User: Which surface of the target does this nanobody cover?

The target, an N-acetyltransferase domain-containing protein or one domain of it: MSLTFTLDPAVTPALRDGILGLWADVSNAGGSVGFVPPVTAEDIRPELVKHLVGMAEGRTRLLVGHDASGAVAATAFFSFNTHRLMKHWAWLYTVMVHPRHQGRGYGRDLLAAAEEAARRFDGIEAIRLTCRGGNGLERFYGSSGYKEVGRVPGAIRVAPGDDRDDVFMLLPLG

The starting nanobody: DVQLQESGGGLVQAGGSLRLSCAASGSISSFNKMGWWRQAPGKEREFVARILTDGSTLLADSVKGRFTISIDSAENTLALQMNRLKPEDTAVYYCFAADFKSYWGQGTQVTVSS

This is the structural model for those sequences.
């Protein structure tokens, strides 16, 4: 069974709860999605609200993957730049696949769907992201055509004495 | 300086097939991906297909099931097999190759007559 991807689905209470649940489960399974475990859906809610405000303002797009049961199983968010000199590329972030669906195929399917969606955004010529170094994320994105273009050593503190590199990846859409 | 050269374009009747090729001046293994865009008269460029170095592909919905993209490592070429062609496929087809930026060929004309 594969995931069904939808760009900018209606933001219903069920969708919000599904995303919060996914985000909490990914975070608590050790995923690098902005939190360190343990976290709850309520800890995450303020961050989701920021994304939803961005969607309402036209600066953020949301790609959601649903499994066969209709449950939220994957996400990716796009953020457009407001700076007039940077309108030709977009950020990709909060790239998640639920732990119960993690196998290499679904993550690649999500990134392929994200690439396809991004090719439809007016004026966008590249996707950029950052990821936490040292956990195989460079290889994950690399297998979908992203290229490391830089890193900042030790820029992400996940615990006292545990600093990780902030790794910059680029996918040209051409 | 990367040079890309398309070949294989031409005139074909609807329902027919064409195979486009793209040769690169350097090894195609030096790029993260290669692919094709097309531009019909008076329209914006349209994505057609791309292939990554591990062989994985992505095709536009308008060509899925009809077009196949491939790399011939022995010939150092990118190919686009186009089957069941429609008049709507009429366009100049551009090869591209990308690493941290994109490189483009000069294009080859494909014309599909009804």
């Amino acid at each position: 069974m594969s995931l069904t991807f939808t760009l900018d689905p209606a933001v219903t209470p069920a969708l919000r709860d599904g995303i919060l649940g996914l985000w909490a489960d990914v975070s608590n399974a050790g995923g690098s999605v902005g939190f360190v475990p343990p976290v709850t859906a309520e800890d995450i809610r303020p961050e989701l609200v920021k994304h939803l405000v961005g969607m309402a303002e036209g600066r953020t797009r949301l790609l959601v993957g649903h499994d066969a049961s209709g449950a939220v199983a994957a996400t990716a968010f796009f953020s457009f730049n407001t700076h007039r000199l940077m309108k030709h590329w977009a950020w990709l972030y909060t790239v998640m696949v639920h732990p119960r669906h993690q196998g290499r195929g679904y993550g690649r399917d999500l990134l392929a769907a994200a690439e396809e969606a991004a090719r439809r955004f007016d004026g966008i010529e590249a996707i950029r992201l950052t990821c936490r170094g040292g956990n195989g994320l460079e290889r994950f994105y690399g297998s979908s055509g992203y290229k490391e273009v830089g890193r900042v050593p030790g820029a992400i503190r996940v615990a006292p004495g545990d600093d990780r590199d902030d790794v910059f990846m680029l996918l040209p859409l051409g | 300086d990367v040079q890309l050269q398309e070949s294989g374009g031409g005139l074909v009747q609807a329902g027919g097939s064409l195979r486009l090729s793209c040769a690169a001046s350097g090894s195609i293994s030096s790029f993260n991906k290669m692919g094709w865009w097309r531009q019909a008269p008076g329209k914006e460029r349209e994505f057609v297909a791309r292939i990554l170095t591990d062989g994985s592909t992505l095709l536009a919905d308008s060509v899925k099931g009809r077009f196949t993209i491939s790399i011939d490592s022995a010939e150092n070429t990118l190919a686009l097999q186009m089957n069941r062609l429609k008049p709507e496929d009429t366009a100049v087809y551009y090869c591209f190759a990308a690493d941290f930026k994109s490189y483009w060929g000069q294009g080859t004309q494909v014309t599909v007559s009804s």

Expert: It covers a charged helix bearing Glu115 and Arg119, the stretch from Ser143 to Val149, and the end of the target chain, Pro172 to Gly174. Numbering runs sequentially along each chain, without an antibody scheme. All structures and outcomes here are computed, not measured.

User: What does R50W do in the binder's CDR2?

Expert: Predicted binding is weaker. Arg50 forms a salt bridge with target Glu115, despite lying near the target's like-charged Arg119. Tryptophan gives up that charge pair and adds bulk, either of which may hurt, but the mutant has no reliable placement to inspect.

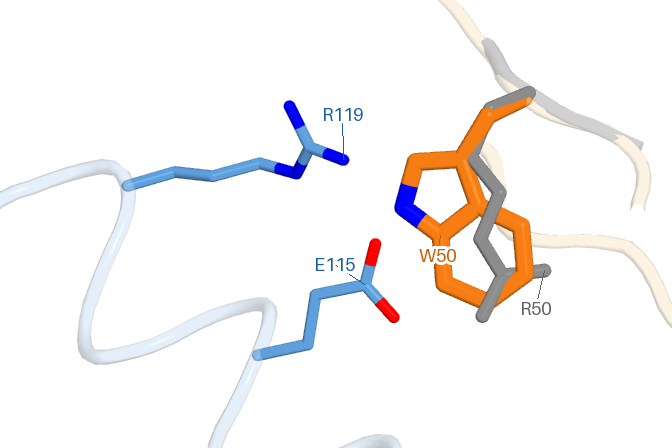
R50W laid onto the earlier pose by target Glu115 and Arg119, with the old side chain gray, the new one orange and target residues blue. These views use one predicted model apiece and draw its polar contacts as dashes; a bond that most other predictions lack is treated as absent in the text.

User: And R50Y with S56N in CDR2 and F100V in CDR3?

Expert: This mutant comes out behind the start in the prediction. It alters Arg50's salt bridge, Ser56's hydrogen bond to target Arg108 and Phe100's packing against target Lys147. Its binding geometry is uncertain, and no single swap can be blamed.

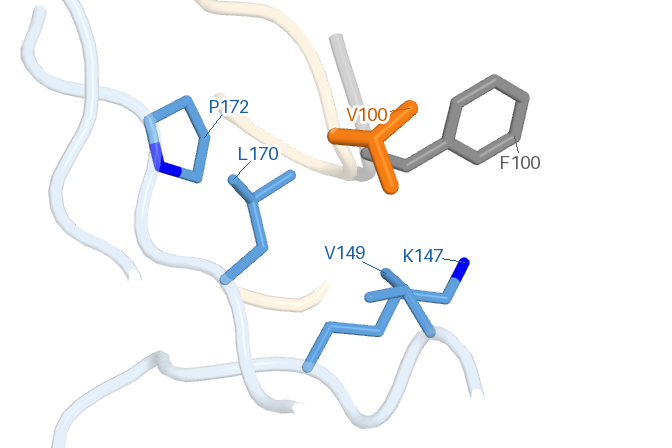
F100V with target Lys147, Val149, Leu170 and Pro172.

User: What about D54E in CDR2?

Expert: Predicted binding is about unchanged, so the start remains the current lead. Asp54's salt bridge to target Arg108 gives way to a glancing contact with target Ser143, and binder Asn32 stops resting on target Lys147. That bridge therefore seems dispensable.

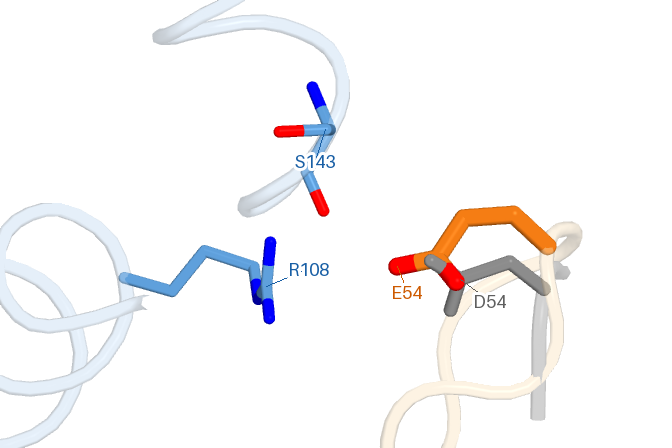
D54E with target Arg108 and Ser143.

User: How does L58F, also in CDR2, fare?

Expert: It falls behind in the prediction. Leu58 lies against Glu115 on the target helix. A rigid ring may fit there less easily, though the mutant's contacts cannot be established.

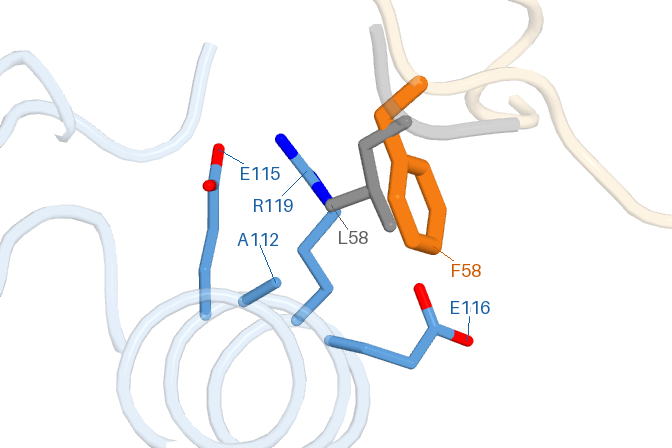
L58F with target Ala112, Glu115, Glu116 and Arg119.

User: Suppose L52F and D54N in CDR2 join S102Y in CDR3?

Expert: Predicted binding is weaker, with no dependable arrangement of the complex. In the current lead, Leu52 rests on target Ser144 and Gly145, Asp54 pairs with target Arg108, and Ser102 grazes target Pro172 and Gly174. The new rings might crowd these spots, but their effects are mixed with the loss of a charge.

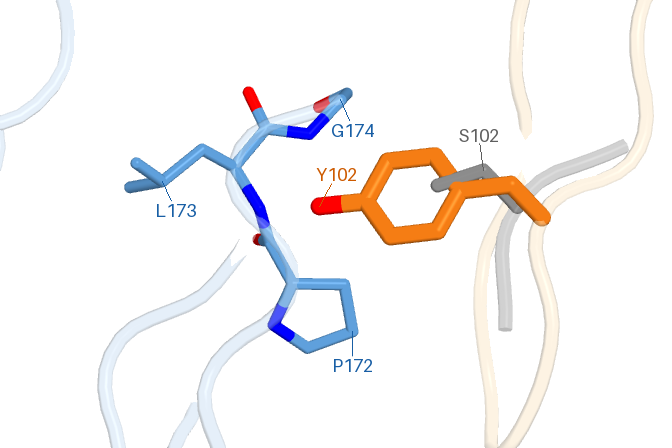
S102Y laid onto the earlier pose, with target Pro172, Leu173 and Gly174.

User: What of N32Y in CDR1 with D99E and S102Y in CDR3?

Expert: The prediction puts this mutant behind. Asn32 originally leans on target Lys147, while Asp99 and Ser102 skim the area around target Pro172. Every swap adds size, but without a trustworthy structure the cause stays open.

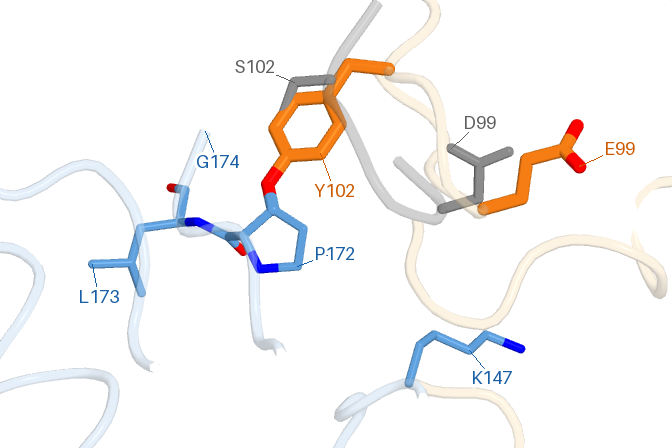
S102Y and D99E with target Lys147, Pro172, Leu173 and Gly174.

User: What happens with K33Q in CDR1?

Expert: Predicted binding is far stronger, and this mutant becomes the current lead. Lys33 has a salt bridge to target Glu115 but sits near the positive target Arg119. Neutral glutamine hydrogen-bonds to that arginine and keeps the bond to the backbone of target Pro172. Turning repulsion into a hydrogen bond apparently outweighs losing both the bridge and binder Phe96's packing on target Gly174.

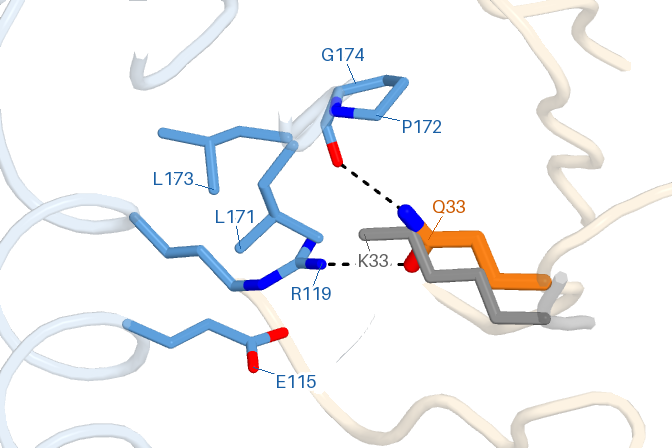
K33Q with target Glu115, Arg119 and Leu171 through Gly174.

User: And D54G?

Expert: It comes out far behind in the prediction, with no settled placement. In the current lead, Asp54 only brushes target Arg108 and Ser143, so contacts hardly explain this. Glycine may loosen CDR2, or the negative charge may matter.

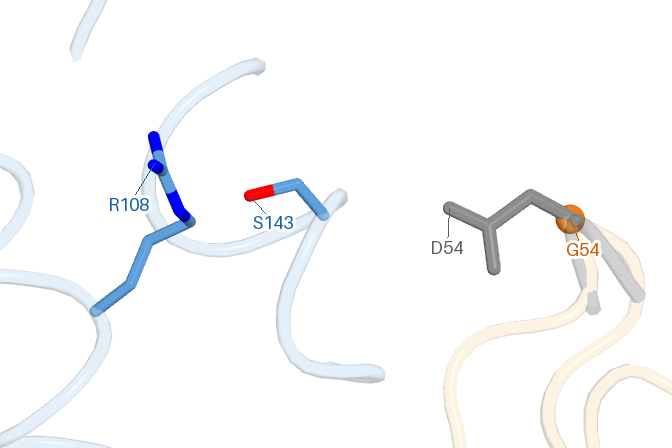
D54G with target Arg108 and Ser143.

User: What does F96Y do at the base of CDR3?

Expert: It comes out ahead in the prediction and is carried forward. Phe96 scarcely reaches target Arg119 and Leu173, whereas tyrosine, with its added hydroxyl, hydrogen-bonds to that arginine and sits against target Gly174. Binder Arg45 also gains a hydrogen bond to that glycine's backbone, and binder Lys64 a salt bridge to target Glu116.

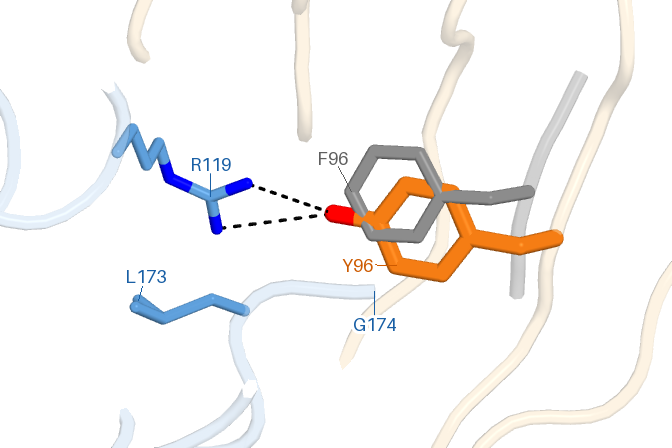
F96Y with target Arg119, Leu173 and Gly174.

User: How about Y96L?

Expert: Predicted binding is far weaker. Leucine still meets target Gly174 but cannot hydrogen-bond to target Arg119, and binder Arg45 loses its backbone bond. Nonpolar contact alone seems a poor substitute.

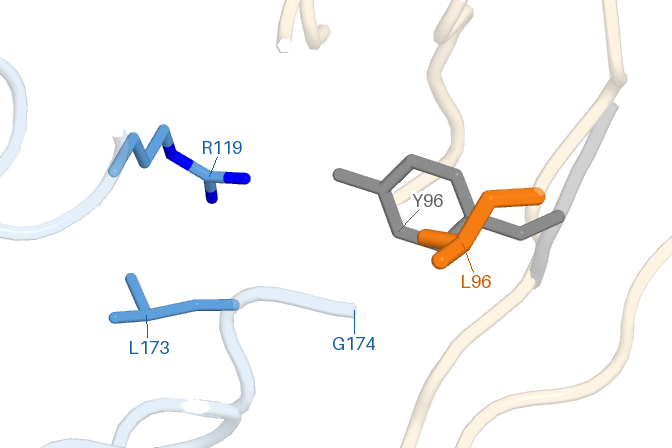
Y96L with target Arg119, Leu173 and Gly174.

User: And Y96K?

Expert: This mutant lands far behind in the prediction. Its contacts are unresolved, but lysine removes the ring and would put a positive charge where tyrosine bonds to target Arg119, plausibly repelling it.

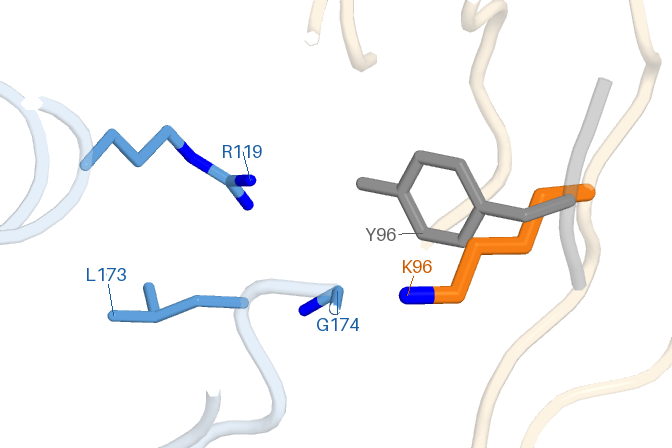
Y96K with target Arg119, Leu173 and Gly174.

User: What does D54E do on the current lead?

Expert: The two come out about level in the prediction, and Asp54 stays. Either acid makes only faint contact with target Ser143, so the extra length seems to matter little.

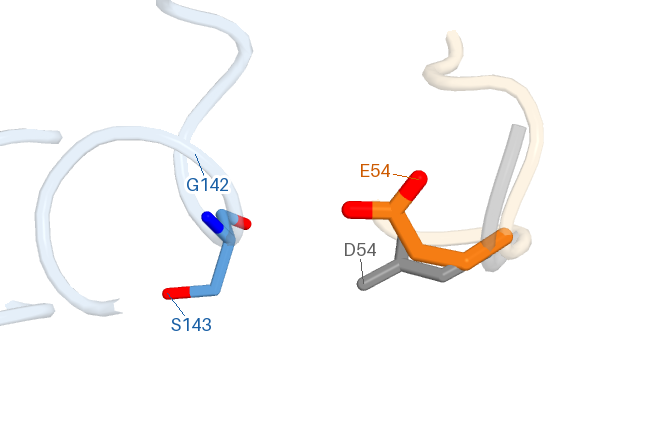
D54E with target Gly142 and Ser143.

User: What about L52Y?

Expert: Predicted binding is much weaker. Leu52 fits against target Ser144 and Gly145, small residues that let it approach the backbone. There may be too little room for tyrosine, although the mutant cannot be positioned with confidence.

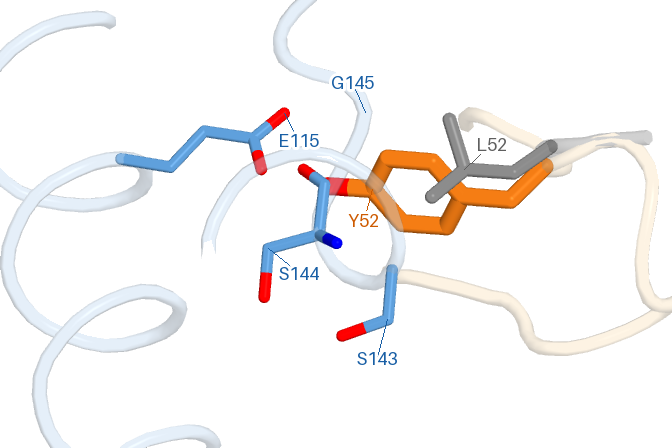
L52Y laid onto the earlier pose, with target Glu115, Ser143, Ser144 and Gly145.

User: And L59I in CDR2 with F100I and K101R in CDR3?

Expert: Predicted binding is stronger, and all three swaps enter the current lead. Phe100 lies across target Lys147 and Val149, while Ile100 keeps only the valine, a natural partner for a branched nonpolar side chain. Binder positions 59 and 101 have no lasting target contact before or after. Binder Tyr96 gains packing on target Leu173, and binder Lys64 loses its salt bridge. The contacts give no clear explanation, and no swap earns individual credit.

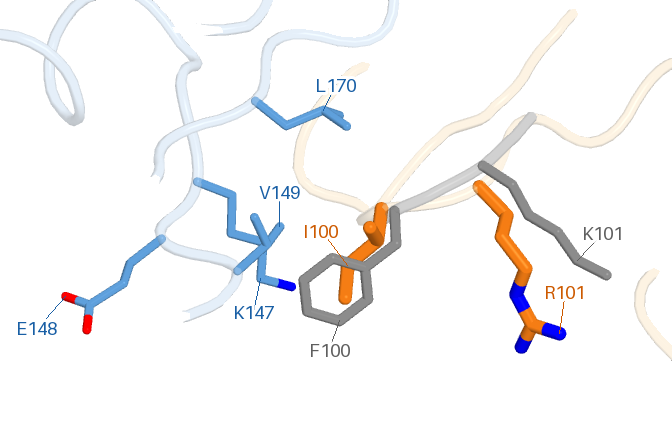
F100I and K101R with target Lys147, Glu148, Val149 and Leu170.

User: How do L52I, Y96H and A98G fare together?

Expert: They come out far behind in the prediction. Ile52 keeps target Ser144 but loses Gly145, and His96 keeps target Gly174 but loses Arg119 and Leu173. In CDR3, removing Ala98's methyl leaves little contact with target Pro172. Binder Trp37 and Ser102 also lose contacts with the target's chain end, though binder Asp54 regains its bridge to target Arg108. The cost may be spread over several swaps.

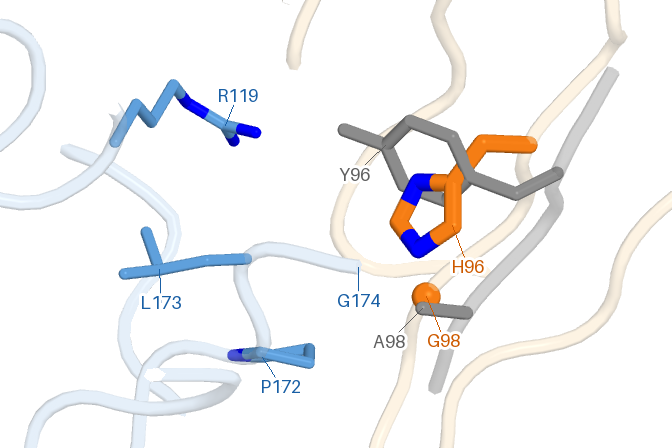
Y96H and A98G with target Arg119, Pro172, Leu173 and Gly174.

User: What about Q33Y, L58F and Y96F?

Expert: Predicted binding is far weaker. Tyr33 hydrogen-bonds to target Glu115 and Arg119 and presses on Glu115 and Leu171, but loses the backbone bond to target Pro172. Phe58 touches target Glu116 but no longer Glu115. Phe96 adds packing on target Pro172 while losing its bond to Arg119. Binder Asp54 and Ser56 engage target Arg108 as binder Trp37 and Ser102 lose contacts with the chain end. The new contacts apparently fail to repay the losses.

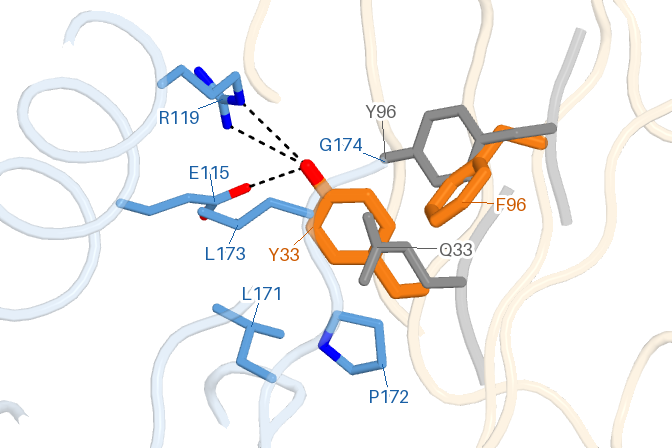
Q33Y and Y96F with target Glu115, Arg119 and Leu171 through Gly174.

User: And Y96F alone?

Expert: It trails the current lead in the prediction. The ring still lies on target Leu173 and Gly174, but the bond to target Arg119 disappears, as does binder Ser102's packing on the glycine. This isolates the hydroxyl and suggests that its hydrogen bond matters.

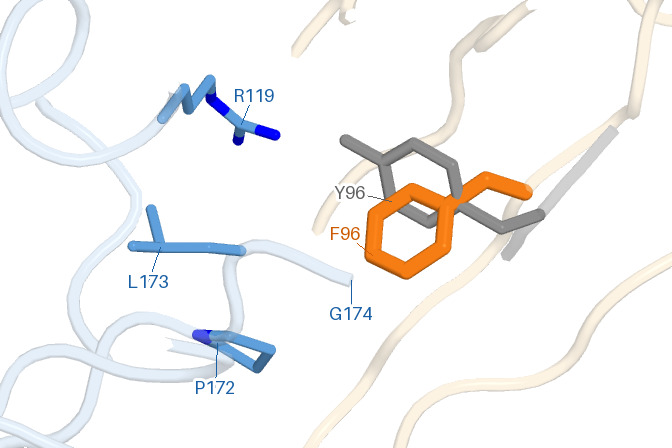
Y96F with target Arg119, Pro172, Leu173 and Gly174.

User: What does D99M do in CDR3?

Expert: Predicted binding is weaker. Asp99 only skirts target Lys147 and Pro172, whereas methionine packs against the lysine. The contacts do not explain the drop, though losing a negative charge near that lysine might contribute.

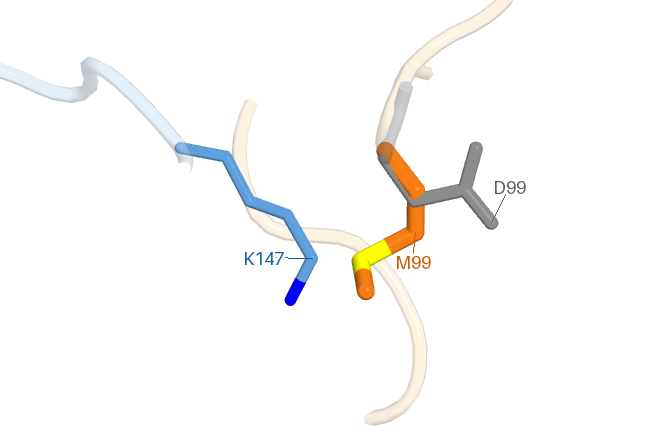
D99M with target Lys147.

User: Which design is best overall?

Expert: The one carrying K33Q, L59I, F96Y, F100I and K101R. It comes out far ahead of the start in the prediction, with a confidently modelled interface.

Its sequence: DVQLQESGGGLVQAGGSLRLSCAASGSISSFNQMGWWRQAPGKEREFVARILTDGSTLIADSVKGRFTISIDSAENTLALQMNRLKPEDTAVYYCYAADIRSYWGQGTQVTVSS

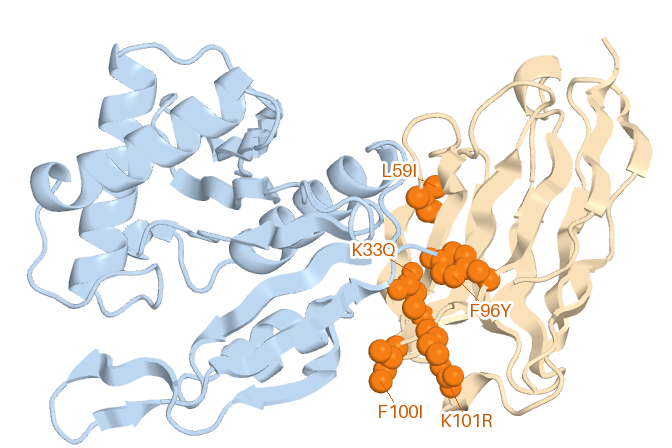
The whole final complex, with the target pale blue, the binder pale orange and side chains that differ from the start as orange spheres.

User: So what does this target want from a binder?

Expert: The predictions favor neutral hydrogen-bonding side chains that link target Arg119 to the chain end, Pro172 to Gly174. Glutamine at binder position 33 and tyrosine at 96 have the clearest support. Around them, binder Trp37 and Phe47 lie against the arginine, while Ala98, Ser102 and Trp104 cover the chain end.

They also favor keeping binder Arg50 opposite target Glu115, leucines at binder positions 52 and 58, either acid at 54 and aspartate at 99. Isoleucine at 100 appears to suit target Val149, though it is only assessed alongside other swaps.

They disfavor aromatic rings at binder positions 50, 52 and 58, lysine at 33 or 96 beside target Arg119, glycine at 54, methionine at 99 and loss of the Tyr96 hydroxyl.